The surface this binder covers is a mostly helical patch, edged by loops, on an RNA polymerase sigma-70 region 2 domain-containing protein from a Verrucomicrobiota bacterium. The binder is a 91-residue minibinder. Nothing here comes from an experiment: the structures and the effects on binding are all computed.

Target sequence: MDNHEQFTRRWTEAQPIVAGYINAVVADFQEAEDLLQNVAVILLRKFPEYDAQRPFVAWAIGIAKREVLMARRHHARNFLCYPTIAMDNKNVIDNRGHR

Starting binder: DKREEIIEAFRRFIDELAETVPSFKSSLEEITLYIGEEPDFLYSSIRLSSKEDLEELRRRFLSSVEIDGFNVYVNVDLEHGRLNIFIEAEE

Computed backbone of the complex, before any changes:
Amino acid sequence: MDNHEQFTRRWTEAQPIVAGYINAVVADFQEAEDLLQNVAVILLRKFPEYDAQRPFVAWAIGIAKREVLMARRHHARNFLCYPTIAMDNKNVIDNRGHR
Amino acid sequence: DKREEIIEAFRRFIDELAETVPSFKSSLEEITLYIGEEPDFLYSSIRLSSKEDLEELRRRFLSSVEIDGFNVYVNVDLEHGRLNIFIEAEE
């Protein structure tokens, strides 16, 4: 069984859980979907280095957590680059996080 | 050490769930638990037989909860009957 088949099997089981994590910590649906896609790409590229003694879900969640933290840092830097908007950027969760 | 603290935070959160939803323990079918080796992070997936309990938990835990310096995030997967719990240090 080649690497792509092994990755696909493990990712199929892990994806709902990783998506659950990202959706729990990221309010904007499009951002969460973009992050999930980025995580999948990273996991695929790093799969040859994956340590099979480590649970795949735990490894995948660790990568997702790093990607969420990176996205938060980019949001903060972007708002700091907009002198007027920095005063208004985080006041309200609008209907983007509708439920 | 922080691993022991995060496990205790998980246990306390489970106690809160059992107090919040009276049928939680009787609805419980499966618990899986993963603890990250690098970060102080815990993931748990809990299968519940009652969709009504899952819907109530989804309504009650829309925001994160803080326990002992950890943030607890909850995601309800109604399609697969799972309560997904994520615990991580605040910083």
């Amino acid at each position: 069984m080649d690497n792509h088949e092994q990755f696909t099997r493990r990712w199929t089981e892990a994806q709902p859980i990783v998506a659950g994590y990202i959706n729990a910590v990221v309010a904007d649906f499009q951002e969460a979907e973009d992050l999930l896609q980025n995580v999948a790409v990273i996991l695929l590229r790093k799969f040859p280095e994956y340590d099979a003694q480590r649970p795949f879900v735990a490894w995948a969640i660790g990568i997702a957590k790093r990607e969420v933290l990176m996205a938060r840092r980019h949001h903060a830097r972007n708002f700091l680059c907009y002198p007027t908007i920095a005063m208004d950027n985080k006041n309200v969760i609008d209907n983007r996080g509708h439920r | 050490d922080k691993r022991e603290e995060i496990i205790e935070a998980f246990r306390r959160f489970i106690d809160e769930l059992a107090e919040t939803v009276p049928s939680f323990k009787s609805s419980l079918e499966e618990i899986t638990l993963y603890i990250g080796e690098e970060p102080d992070f815990l993931y748990s997936s809990i299968r519940l037989s009652s969709k009504e309990d899952l819907e109530e938990l989804r309504r009650r835990f829309l925001s994160s909860v803080e326990i002992d310096g950890f943030n607890v995030y909850v995601n309800v997967d109604l399609e697969h009957g799972r309560l997904n719990i994520f615990i991580e240090a605040e910083e």

Each variant is built on the best design so far, the template, and compared with it. Edited positions always belong to the binder. The first template is the starting design, which the model cannot place reliably on the target.

The first variant combines Pro39→His in a loop with Glu88→Lys in strand 5. Neither old residue has contacts we can trust. The pair is predicted to be unfavorable and is dropped. The binder's placement stays uncertain, so no contact explains why.

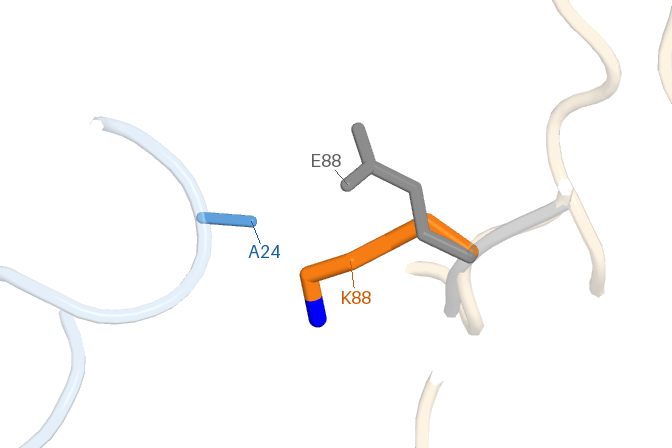
Glu88→Lys near target Ala24, with the old binder laid onto the new pose, the old side chain gray, the new one orange and the target blue. In every panel, a dashed line is a polar contact in that particular model; the text follows the consensus of the predictions, so the two can differ.

Next come the loop edits Glu38→Tyr and Asp40→Ser, with Phe86→Tyr and Glu88→Ser in strand 5, again with no dependable contacts beforehand. According to the prediction, they make the binder worse at holding the target. No clear pose emerges, and the four effects cannot be separated.

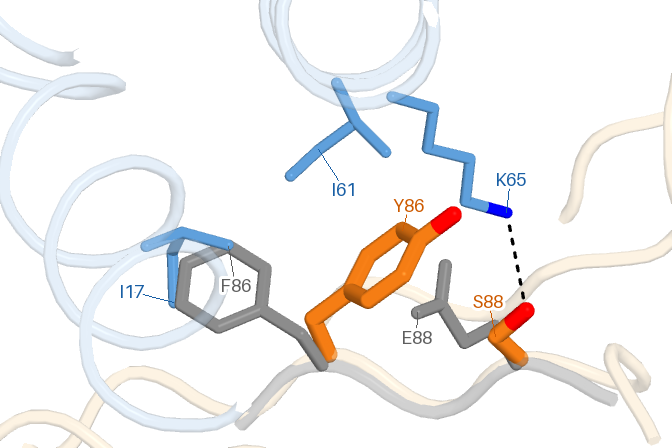
Phe86→Tyr and Glu88→Ser with target Ile17, Ile61 and Lys65, the old binder superposed on the new pose.

Glu38→Arg and Phe86→Met reverse a loop charge and replace a strand's aromatic ring with a flexible chain, on the same unplaced template. The modelled interface is plausibly less stable. The pose remains unresolved, and the starting design is kept.

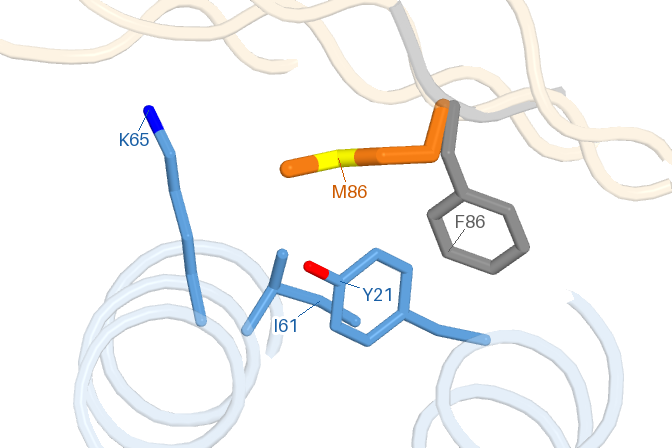
Phe86→Met with target Tyr21, Ile61 and Lys65, the old binder superposed on the new pose.

Tyr43→Val in strand 2 is paired with Asn84→Tyr in strand 5, where the old residues likewise have no known partners. This variant is predicted to bind better and becomes the template. The binder now has a credible pose, with Val43 against target Ile61 and Tyr84 against target Pro16 and Ile17. A compact branched side chain and a broad ring probably suit these nonpolar residues, though either edit could be doing most of the work.

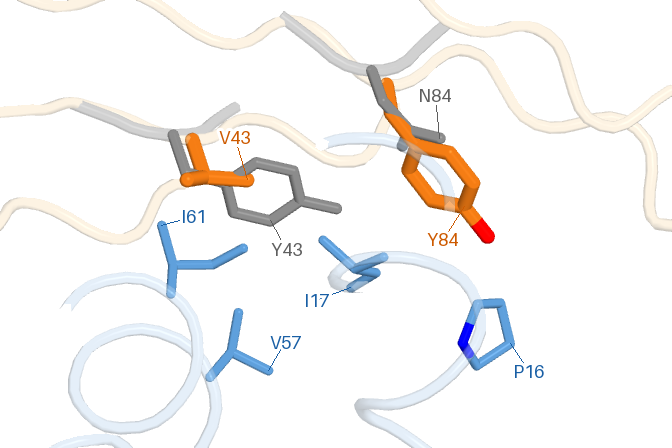
Tyr43→Val and Asn84→Tyr with target Pro16, Ile17, Val57 and Ile61.

Glu88→Phe replaces a glutamate that lies against target Tyr21 and hydrogen-bonds to it. The computed effect on binding is negative, so Glu88 stays. The ring reaches target Tyr21 and Lys65, but the hydrogen bond is gone, the pose shifts, and binder Tyr73 leaves target Ala24. On this template, the new packing apparently fails to cover those losses.

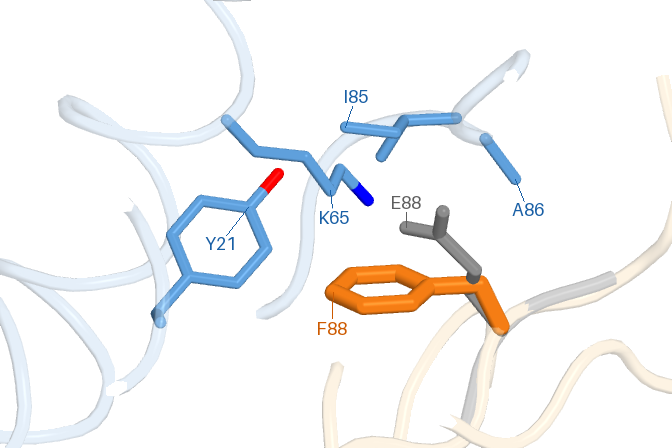
Glu88→Phe with target Tyr21, Lys65, Ile85 and Ala86, the old binder superposed on the new pose.

Asp77→Leu changes a strand 4 residue that only grazes target Pro16. The prediction is strongly unfavorable, and the edit is discarded. The model can no longer place the binder. So faint a contact hardly explains this, although the aspartate may help shape the binder locally.

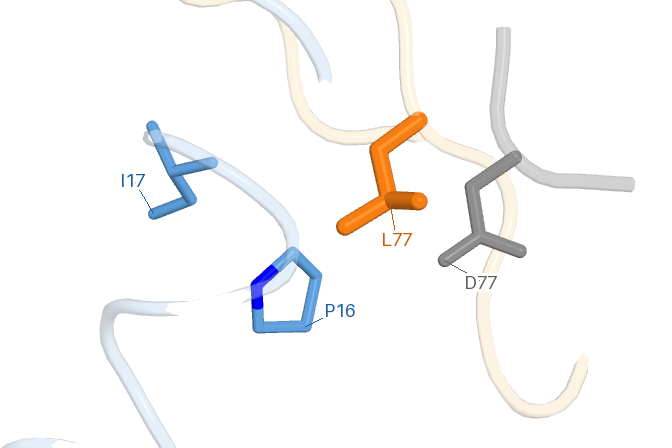
Asp77→Leu with target Pro16 and Ile17, the variant superposed on the template's pose.

Glu66→Phe sits in strand 3, where the glutamate has no consistent contact with the target. The model has this binder holding the target better, and Phe66 joins the template. The ring finds no consistent partner either, so direct contacts do not account for the gain.

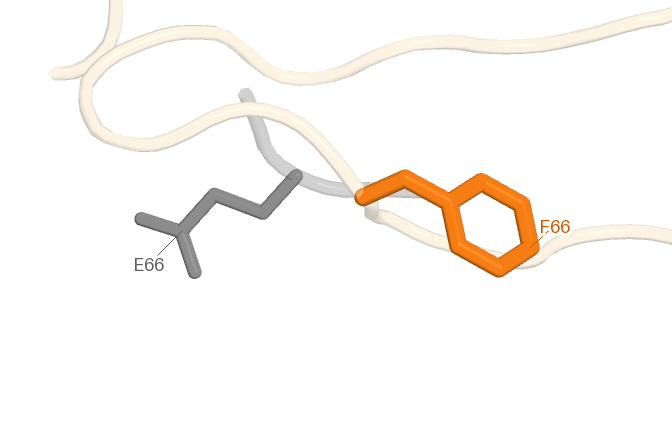
Glu66→Phe, with no target residue close enough to draw.

Tyr34→Met in strand 1 comes with Phe41→Leu in strand 2. Tyr34 rests on target Pro55 and Val57, while Phe41 covers target Ala58, Ile61 and Gly62. The predicted interface is far less stable, and both aromatics stay. The variant has no reliable pose. Alanine and glycine leave a flat stretch of helix that a ring may cover better than leucine does, but the loss could come from either edit.

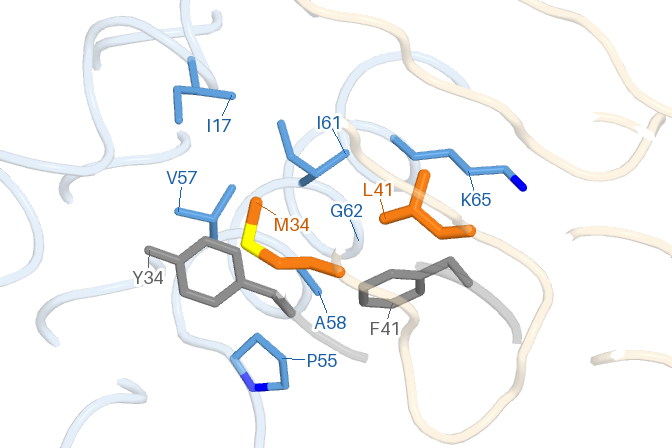
Phe41→Leu and Tyr34→Met with target Ile17, Pro55, Val57, Ala58, Ile61, Gly62 and Lys65.

Asp40→Glu lengthens an acidic loop residue that just brushes target Lys65. Predicted binding is about equivalent, so the template is unchanged. Glu40 has no lasting contact, the pose moves, and binder Glu37 loses its packing and salt bridge with target Arg54. That suggests these contacts contribute little.

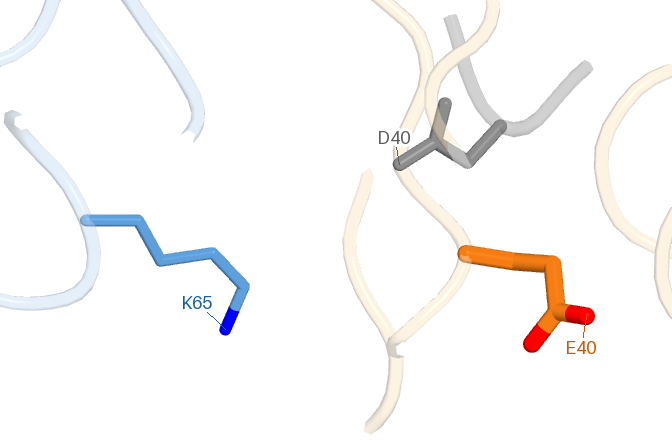
Asp40→Glu with target Lys65.

Glu88→Trp removes a side chain that, in the current template, packs and hydrogen-bonds with target Tyr21 and forms a salt bridge with target Lys65. The modelled effect is sharply negative, and the edit is left out. No trustworthy pose remains. Tryptophan gives up the charge pairing and may also be too bulky here.

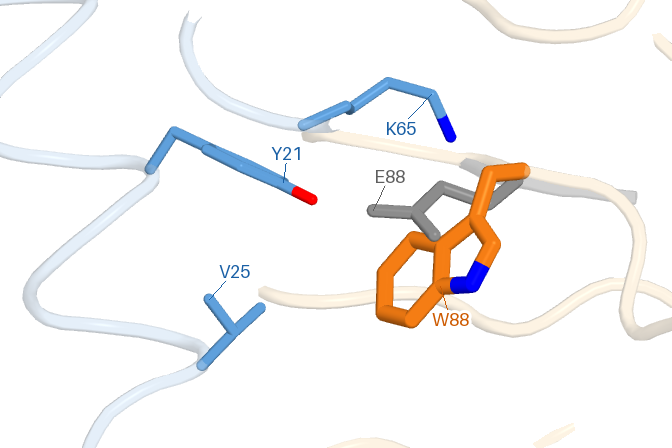
Glu88→Trp with target Tyr21, Val25 and Lys65, the variant superposed on the template's pose.

Glu88→Val puts a small hydrophobe in place of that same glutamate between target Tyr21 and Lys65. It is predicted to be unfavorable, and Glu88 is retained. Valine touches only Lys65, and as the binder shifts, its Tyr84 comes off target Pro16. Valine seems too short to span the site and has no polar group to compensate.

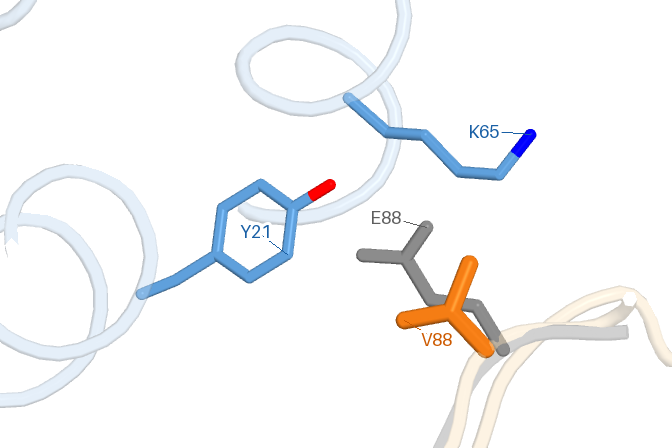
Glu88→Val with target Tyr21 and Lys65, the old binder superposed on the new pose.

Asp77→Arg swaps the aspartate at the fringe of target Pro16 for a long, positive side chain. By the prediction, the binder is much worse at holding the target, so Asp77 stays. The pose becomes uncertain, as it does with leucine. The contacts give no explanation, but both results fit a position that needs something small or acidic.

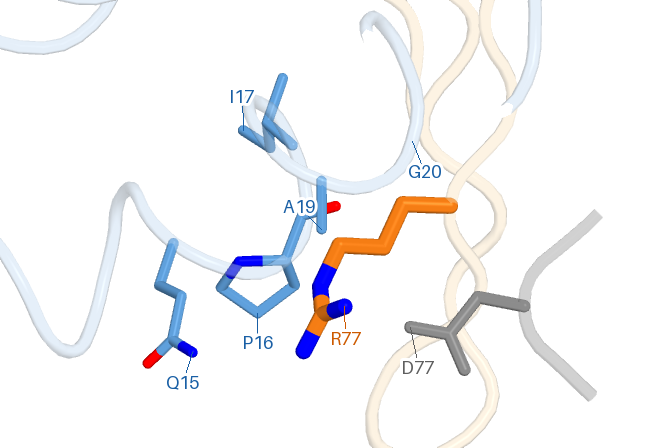
Asp77→Arg with target Gln15, Pro16, Ile17, Ala19 and Gly20, the variant superposed on the template's pose.

Asn75→Leu in strand 4 is combined with Tyr84→Phe. Asn75 sits against target Gly20, and Tyr84 against target Pro16 and Ile17. The computed interface is much less stable, and neither edit is kept. The model loses its hold on the pose. Both edits remove polar groups, and leucine may fit poorly so near the helix backbone, but this variant cannot tell us which matters.

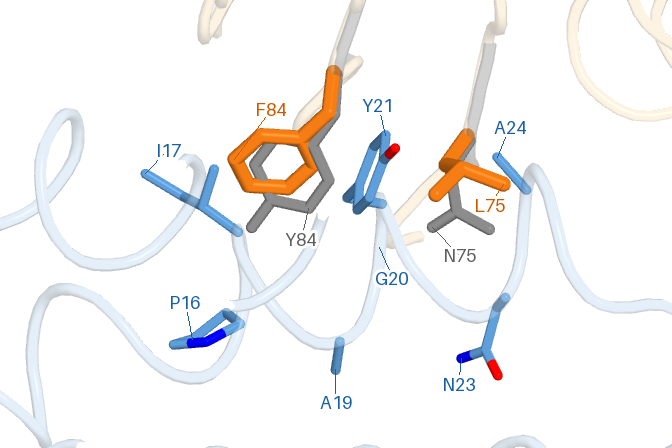
Asn75→Leu and Tyr84→Phe with the target stretch around Pro16, Ile17 and Gly20, the variant superposed on the template's pose.

His80→Arg changes a loop residue with no regular target contact. It compares favorably with the template in predicted binding and is carried forward. Arg80 now lies against target Pro16. Its longer chain probably supplies the reach that histidine lacks, and since proline is uncharged, the contact is one of packing.

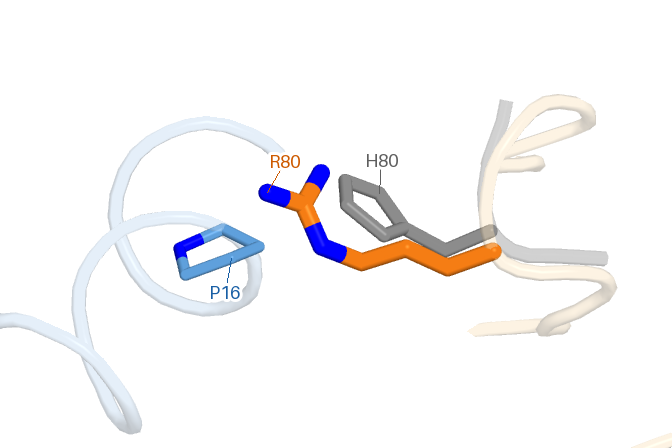
His80→Arg with target Pro16.

Glu16→Phe in helix 1 arrives with Ile35→Phe in strand 1. Glu16 has no stable partner on the target, and Ile35 only skims target Ala58. The predicted effect is positive, and both enter the template. Phe16 meets target Met87 and Val92, while Phe35 still only skims Ala58. In the shifted pose, binder Val65 also contacts target Met87, and binder Phe66 packs against target Thr84 and forms a backbone hydrogen bond with target Ile85. This added contact area may explain the gain, though neither edit is tested alone.

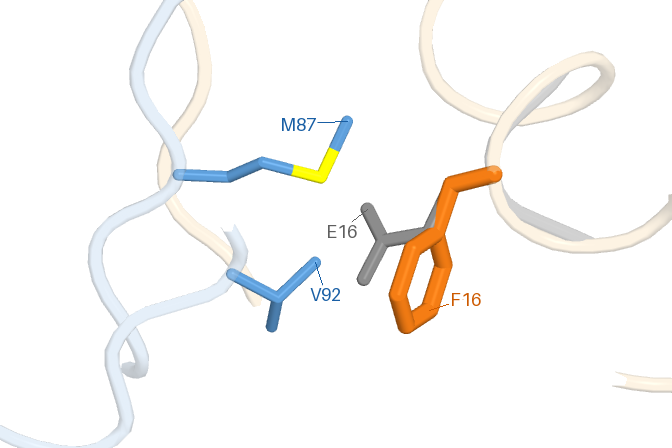
Glu16→Phe with target Met87 and Val92, the old binder superposed on the new pose.

Tyr84→Trp enlarges the ring that covers target Pro16 and Ile17. The model finds this very unfavorable, so Tyr84 remains. Tryptophan keeps Ile17 and reaches target Val57 but loses Pro16. The binder moves, taking its Phe41 off target Ala58 and Gly62 and its Arg80 off Pro16. The larger ring appears to lever the neighboring contacts apart.

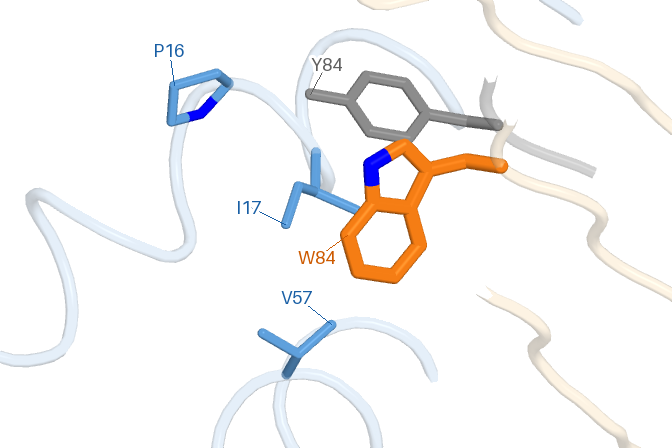
Tyr84→Trp with target Pro16, Ile17 and Val57.

The next variant carries Arg3→Lys in helix 1, Ser64→Pro in a loop, Val74→Ser in strand 4, and Glu88→Phe. Arg3 has no sustained contact, and Val74 grazes target Ala24. Ser64 hydrogen-bonds to target Thr84 and to the backbones of target Pro83 and Ile85. Glu88 touches target Tyr21 and Lys65, with a hydrogen bond to the tyrosine.

Together, the edits are predicted to improve the binder's hold, and all four are adopted. Lys3 and Ser74 change little in contact terms, while Pro64 gives up the hydrogen bonds and only brushes Pro83. The pose shifts, and binder Glu37 parts from target Arg54. Phe88 now packs against target Tyr21, Ile61 and Lys65, and binder Phe86 also gains Ile61. Glu88→Phe alone is unfavorable on an earlier template, where it does not reach Ile61, so any benefit from it likely depends on the surrounding edits and pose.

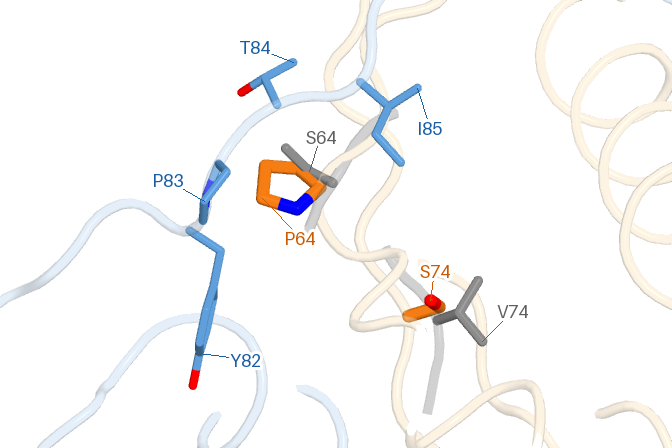
Ser64→Pro and Val74→Ser with target Tyr82, Pro83, Thr84 and Ile85.

Ala18→Leu in helix 1 is paired with Phe88→Leu. Ala18 has no persistent target contact, while Phe88 spans target Tyr21, Ile61 and Lys65. The modelled interface is plausibly less stable, and the template stands. Leu18 finds no partner, and Leu88 keeps Tyr21 and Lys65 but misses Ile61, which binder Phe86 also loses as the pose moves. Binder Glu37 and Asp40 form salt bridges with target Arg54 and Lys65, respectively. These apparently do not replace the packing around Ile61, although Leu18 could share the blame.

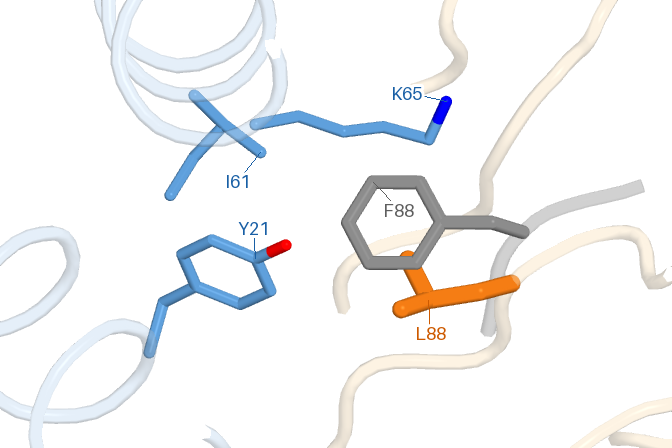
Phe88→Leu with target Tyr21, Ile61 and Lys65.

The best design overall is therefore the template carrying Arg3→Lys, Glu16→Phe, Ile35→Phe, Tyr43→Val, Ser64→Pro, Glu66→Phe, Val74→Ser, His80→Arg, Asn84→Tyr and Glu88→Phe. It is predicted to bind far better than the start, and the model is confident in its interface.

Final binder: DKKEEIIEAFRRFIDFLAETVPSFKSSLEEITLYFGEEPDFLVSSIRLSSKEDLEELRRRFLSPVFIDGFNVYSNVDLERGRLYIFIFAEE

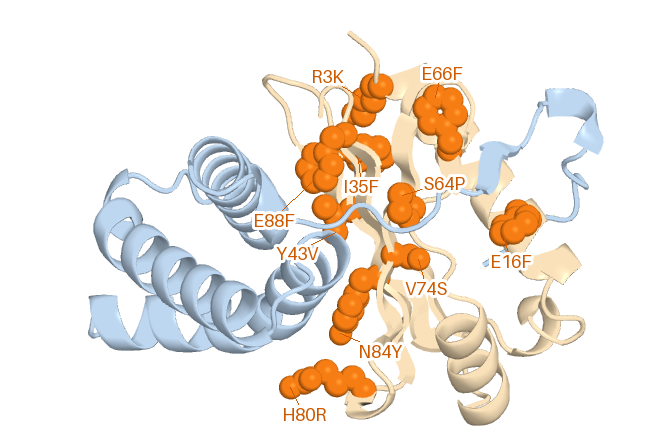
The final complex, with the target pale blue, the binder pale orange and the side chains that differ from the start shown as orange spheres.

What the predictions favor against this target is a largely aromatic sheet laid over its helices. Target Ile61 is central, met by binder Phe41, Val43, Phe86 and Phe88. Phe41 also covers target Ala58 and Gly62, and Phe86 covers target Ile17, Gly20 and Tyr21. Target Pro16 and Ile17 favor tyrosine at binder position 84, with the long Arg80 adding to the Pro16 contact. Around that core, binder Tyr34 meets target Val57, Tyr73 meets Val25, the compact, polar Asn75 sits over Gly20, and Glu90 makes a backbone hydrogen bond with Lys65. Position 88 does best with glutamate on the earlier templates and has phenylalanine in the final one, where the ring can reach Ile61.

The predictions argue against tryptophan at binder positions 84 and 88, valine at 88, and leucine or arginine in place of Asp77. They also disfavor replacing Tyr34 and Phe41 together, or stripping the polar groups from Asn75 and Tyr84 together. Salt bridges at the rim appear to be a poor trade for close packing on target Ile61.